Mutational series of a minibinder against UPF0179 protein MMALV_05770

The target is the archaeal UPF0179 protein MMALV_05770.

Target sequence: MIQLTLVSEDLAKEENRFIYLGPQLECKGCKVKDICLNLEKGSEYRIKKLRKPTHDCDMIEGLVHVVEVEKVSRKAVVEKKIAMEGSRISFQPSECGQVGCPHFYECNPTGVDAGTKVSIETVGEKAECPIGQSRTLVTIM

Starting binder sequence: QRLPVMVKYTVYQLVQEYYRNGLSFREAKKEVKKLKKYLSKEQYRRVKKIIRYAFHGQHPFEQLLQ

All structures and binding outcomes described here are computed predictions, and none has been measured.

1. Y12L and E62K are made together in the starting binder, which is the first parent. Y12, in helix 1, lies against target F104, Y105 and N108 and hydrogen-bonds to the N108 backbone, while E62, in helix 4, forms a salt bridge with target R74. Predicted engagement of the target wanes, and the parent is kept. The variant cannot be placed reliably on the target, and the effects of the lost ring and the reversed charge cannot be separated.

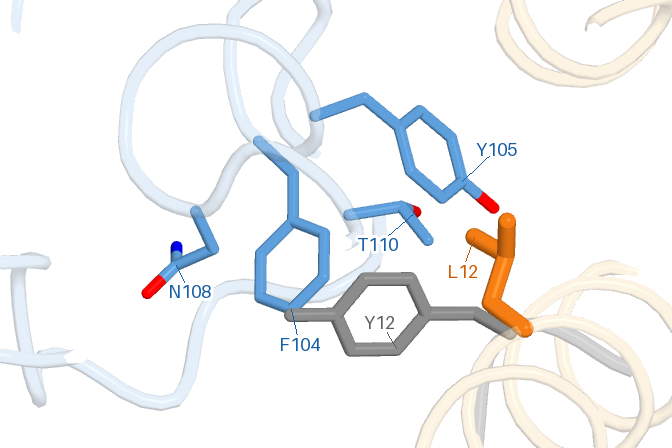
Y12L, laid onto the parent's pose near target F104, Y105, N108 and T110, with the old side chain gray, the new one orange and target residues blue. Throughout, dashed lines are the polar contacts of just the one model drawn; the text goes by what most predictions agree on, which may be fewer bonds.

2. Y19N replaces a helix 1 tyrosine that contacts target L21, K41, G111 and D113, with hydrogen bonds to K41 and G111. The mutation seems not to matter for predicted binding, and the parent stays. Asparagine only grazes target L21, K41 and G111, which suggests that the tyrosine adds little net benefit in this parent despite its contacts.

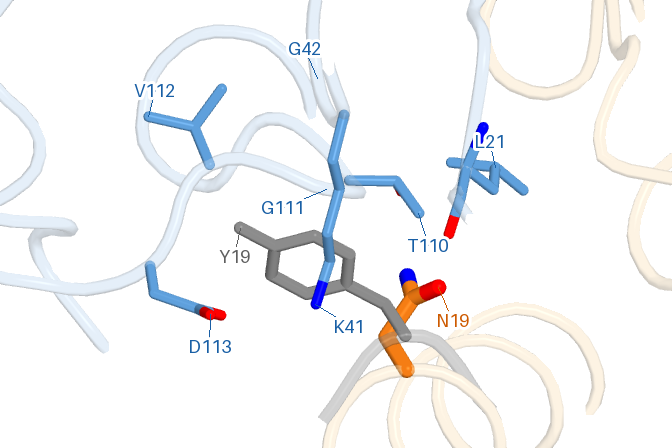
Y19N beside target L21, K41, G111 and D113.

3. H56W enlarges a helix 3 residue that rests on target M59 and I60. If it is introduced, binding is expected to stay about the same, and it is not carried forward. Tryptophan additionally reaches target V7 and V64, but binder Q58 leaves V7 and binder H59 loses its backbone hydrogen bond with target I19. The gains and losses may cancel.

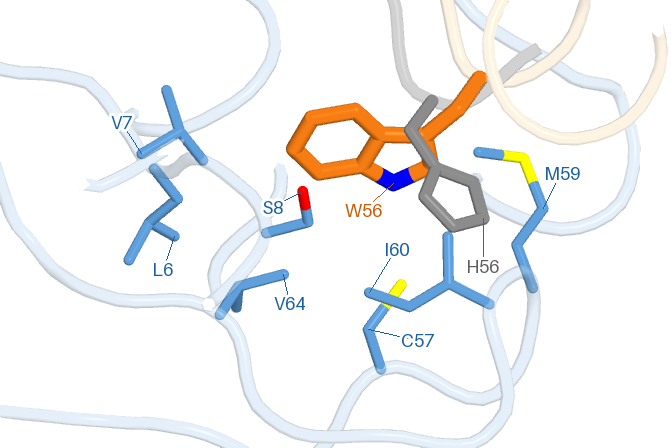
H56W among target V7, M59, I60 and V64.

4. H59F changes a residue in the loop after helix 3 whose backbone hydrogen-bonds with that of target I19. Against the parent, predicted binding is far better, and this variant becomes the parent. Phenylalanine keeps the backbone bond and packs against target I19, L21 and T110, while binder Y12 gains hydrogen bonds to T110. The nonpolar ring probably covers this largely hydrophobic patch better than histidine can.

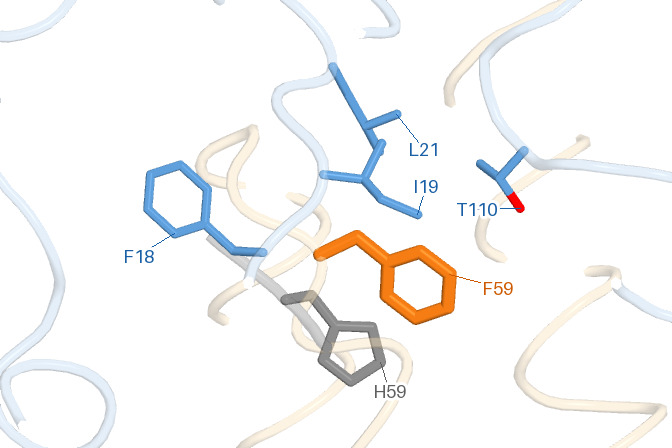
H59F with target F18, I19, L21 and T110.

5. E62L removes a helix 4 carboxylate that, in this parent, pairs with target R17 and lies near the like-charged target E44. With this mutation, predicted binding goes down sharply, and the parent is retained. Leucine finds no stable contact, and binder Y12 loses its hydrogen bonds to target T110. Giving up a charge pair with no packing in return is a plausible cause.

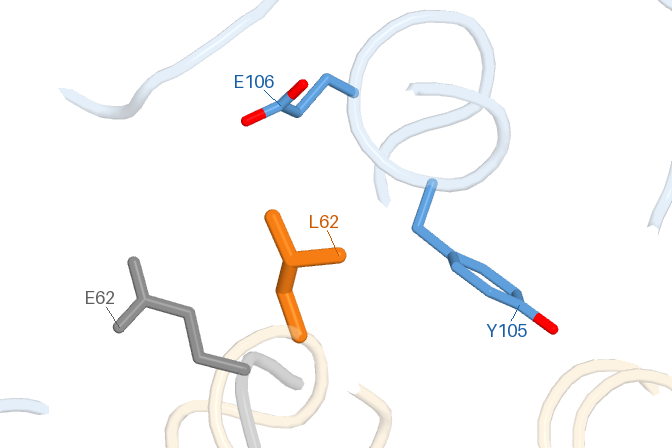
E62L near target Y105 and E106, with the parent laid onto the variant's pose.

6. K49L and F55Y both lie in helix 3, where K49 forms a salt bridge with target D10 and F55 only brushes target Q24 and M59. Modelled binding deteriorates versus the parent, so neither is kept. The leucine scarcely reaches target D10, and the tyrosine remains marginal at Q24. The lost salt bridge is the more visible change, but neither mutation is tested alone.

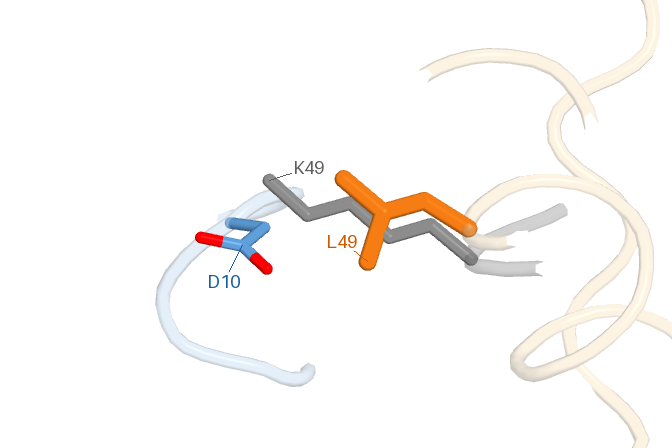
K49L opposite target D10.

7. Y18R and H56V are combined. Y18, in helix 1, touches and hydrogen-bonds to target Q24, and H56 sits on target M59 and I60. Predicted engagement intensifies, and both mutations pass into the new parent. Arginine lies along target L21 and hydrogen-bonds to the backbone of L21 and G22, while valine preserves the contacts of the histidine. A guanidinium group suits exposed backbone carbonyls, although this comparison cannot apportion the gain.

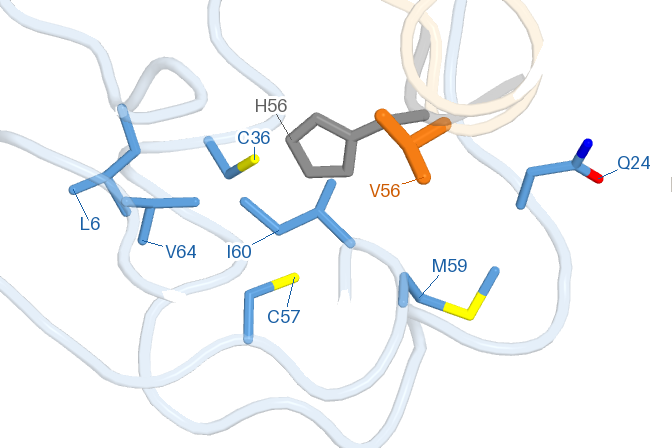
H56V near target C57, M59, I60 and V64.

8. Y12D replaces the helix 1 tyrosine that now packs against target F104, Y105 and T110 and hydrogen-bonds to N108 and T110. It seems to hurt predicted binding severely and is dropped. Aspartate still touches target Y105 and bonds to T110, but loses F104 and the bonds to the target backbone. A short, charged side chain probably covers this aromatic surface poorly and is costly to shield from water.

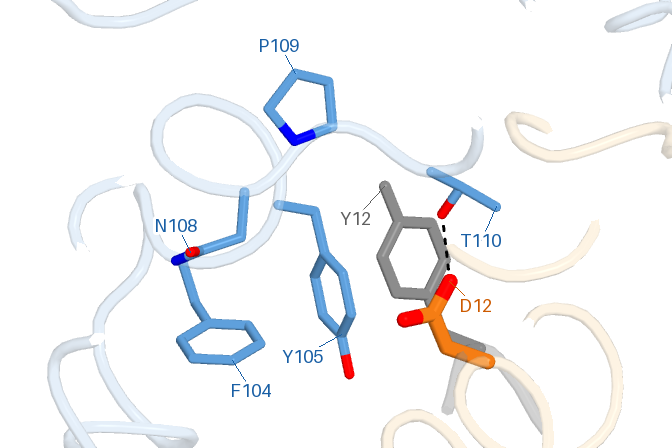
Y12D against target F104, Y105, N108 and T110.

9. Q13D alters a helix 1 glutamine that makes only glancing contact with target F104. If it is introduced, binding is predicted to weaken, so the parent stands. Aspartate has no persistent contact with the target, and the contacts do not explain the loss. The low helix propensity of aspartate is one possibility.

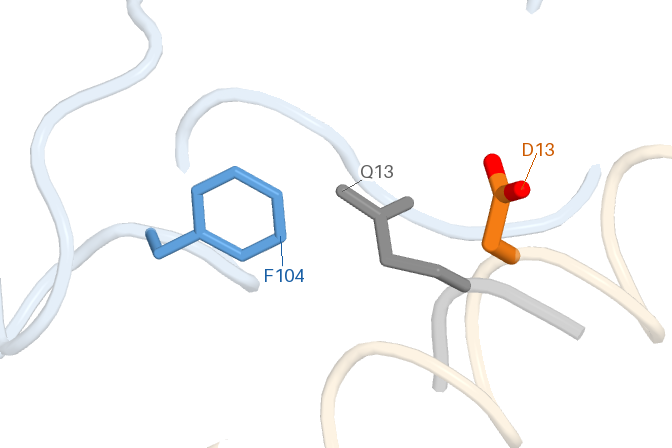
Q13D near target F104.

10. F59E puts a carboxylate in place of the loop phenylalanine that covers target I19, L21 and T110. Relative to the parent, computed binding is far worse, and phenylalanine is retained. Glutamate merely skims target R17, F18 and I19, and the backbone bond with I19 disappears. Together with H59F, this points to a need for hydrophobic packing at position 59.

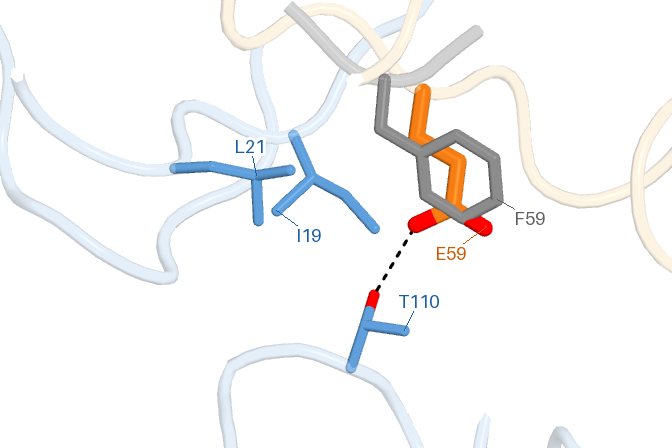
F59E over target I19, L21 and T110.

11. R18M replaces the helix 1 arginine that contacts target L21 and bonds to the backbone of L21 and G22. With this mutation, expected binding goes down steeply, and the parent is unchanged. Methionine settles on no target residue. Its side chain is long and flexible but cannot donate hydrogen bonds, so the polar tip of arginine is probably what secures this position.

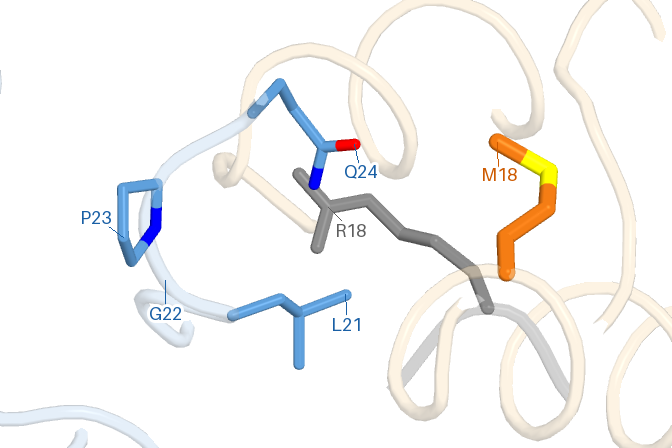
R18M beside target L21, G22, P23 and Q24.

12. G57A adds a methyl group to a loop glycine whose backbone hydrogen-bonds with that of target L21. Predicted binding deteriorates greatly versus the parent, which is kept. The binder shifts on the target, the backbone bond is lost, and alanine meets target L11 instead. The loop may need a close approach or a backbone conformation that only glycine readily allows.

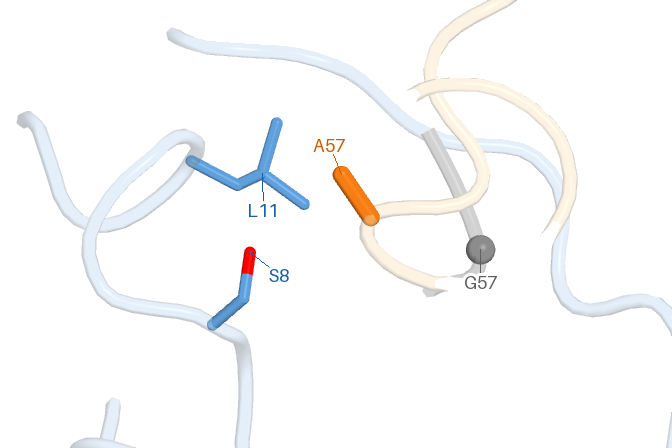
G57A near target S8 and L11, with the parent laid onto the variant's pose.

13. Q58N shortens a loop glutamine that hydrogen-bonds to the backbone of target L6 and S8 and rests against V7 and F18. Modelled engagement wanes, and the mutation is not retained. Asparagine keeps the packing but not the hydrogen bonds. With one methylene fewer, the same amide group probably falls short of the target backbone.

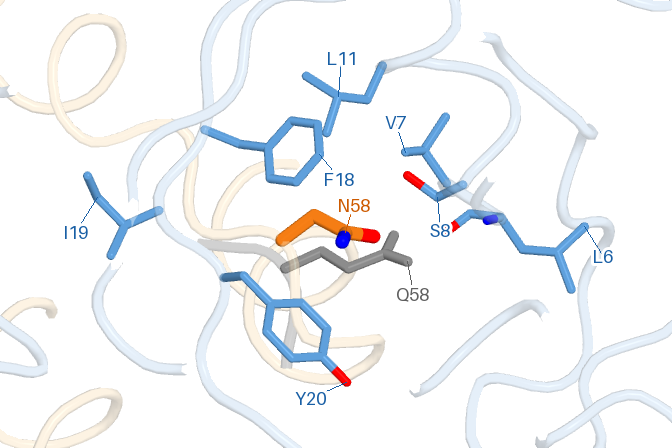
Q58N among target L6, V7, S8 and F18.

14. P60L replaces the loop proline that lies on target L11. It seems to hurt predicted binding greatly, and proline stays. Leucine also touches target L11, so the local contact does not account for the result. Binder M6 loses target V99 and binder Y12 loses its bonds to target T110, and proline may serve to hold the loop in a shape that seats the rest of the binder.

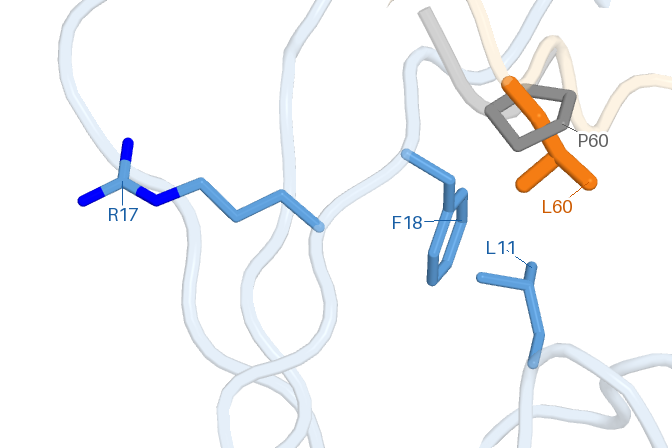
P60L with target L11, R17 and F18.

15. Y53S trims a helix 3 tyrosine that contacts target S8, D10 and I60 and hydrogen-bonds to D10. If it is introduced, binding is predicted to improve, and the variant becomes the parent. Serine only lightly meets target S8 and L11. Elsewhere, binder V5, V15 and F25 gain contacts with target V99, L21 and M59, respectively, although binder Y12 loses its bonds to target T110. Removing the bulky ring may let the helices settle more favorably.

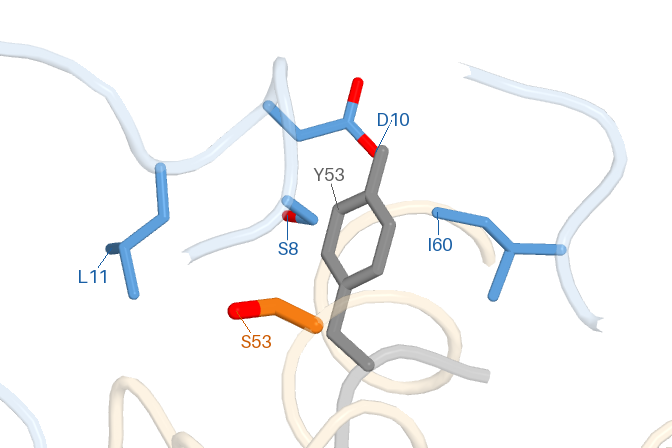
Y53S near target S8, D10, L11 and I60.

16. R18T replaces the arginine that in this parent lies against target L21 and Q24 and bonds to the G22 backbone. Compared with the parent, predicted binding is worse, and arginine is kept. Threonine just reaches target Q24, and binder V15 and F25 lose hydrophobic contacts. Although threonine can donate a hydrogen bond, it is probably too short to deliver one to this target loop.

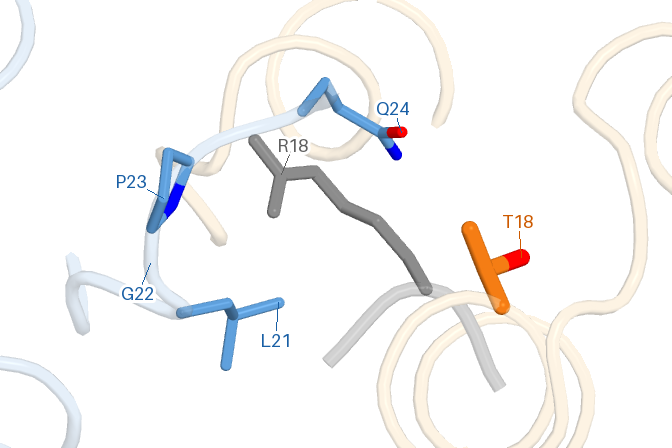
R18T facing target L21, G22, P23 and Q24.

17. V5F, Y12R and E62D are made together. In helix 1, V5 touches target V99, and Y12 lies on target F104 and Y105 and bonds to the N108 backbone. E62 pairs with target R17. With these mutations, computed binding goes down, and none is kept. Phenylalanine grazes target V99 and G100, arginine keeps Y105 and N108 and bonds to T110 but loses F104, and aspartate hardly reaches R17. Any of the three could contribute to the decline.

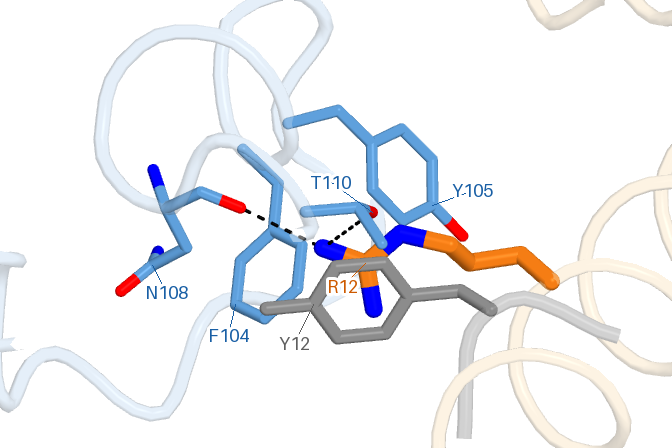
Y12R with target F104, Y105, N108 and T110.

18. K8R, V56H and F61L are combined. K8, in helix 1, brushes target Y105; V56, in helix 3, contacts target I60 and V64; and F61, in helix 4, rests on target Y105. Predicted binding improves over the parent, and all three are carried forward. Arginine remains peripheral, the restored histidine adds target L6 and C57, and leucine adds target I19. Binder K29 gains a salt bridge with target E61, while binder E62 loses its own with target R17. Broader packing may underlie the gain, but no single mutation can be credited.

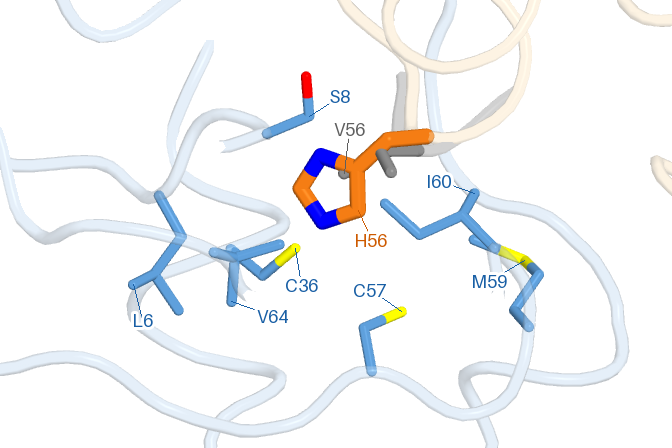
V56H among target L6, C57, I60 and V64.

Variant 18 is the best design of the series. It differs from the start by K8R, Y18R, Y53S, H59F and F61L, is predicted to bind far better, and has a confidently modelled interface.

Final binder sequence: QRLPVMVRYTVYQLVQERYRNGLSFREAKKEVKKLKKYLSKEQYRRVKKIIRSAFHGQFPLEQLLQ

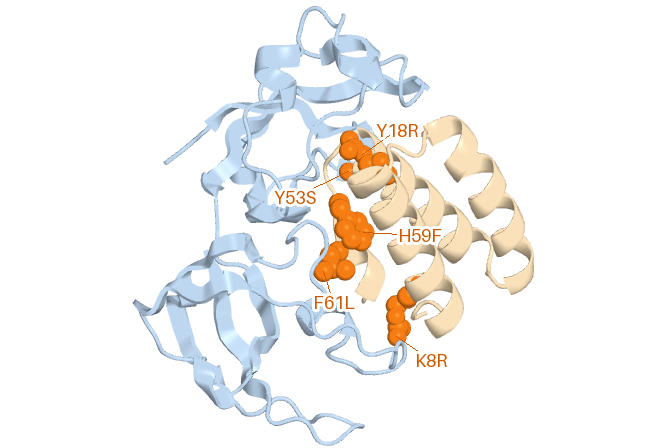
The whole final complex, with the target pale blue, the binder pale orange and the side chains that differ from the start as orange spheres.

Against this target, the predictions favor a binder loop at positions 57 to 60 that pairs its backbone with target I19 and L21. They favor glycine at 57, glutamine at 58 to reach the target backbone, a hydrophobic ring at 59 and proline at 60. In helix 1, they favor tyrosine at 12 against target F104 and Y105, and a long hydrogen-bond donor such as arginine at 18 for the backbone around target G22.

Serine is preferred to tyrosine at binder position 53, whereas 56 accommodates several side chains and 19 tolerates asparagine in the starting design. Glutamate is favored at 62, although its salt bridge is absent from the final model. The predictions disfavor acidic residues at 12, 13 and 59, methionine or threonine at 18, leucine at 62, and even small changes to the loop such as G57A and Q58N.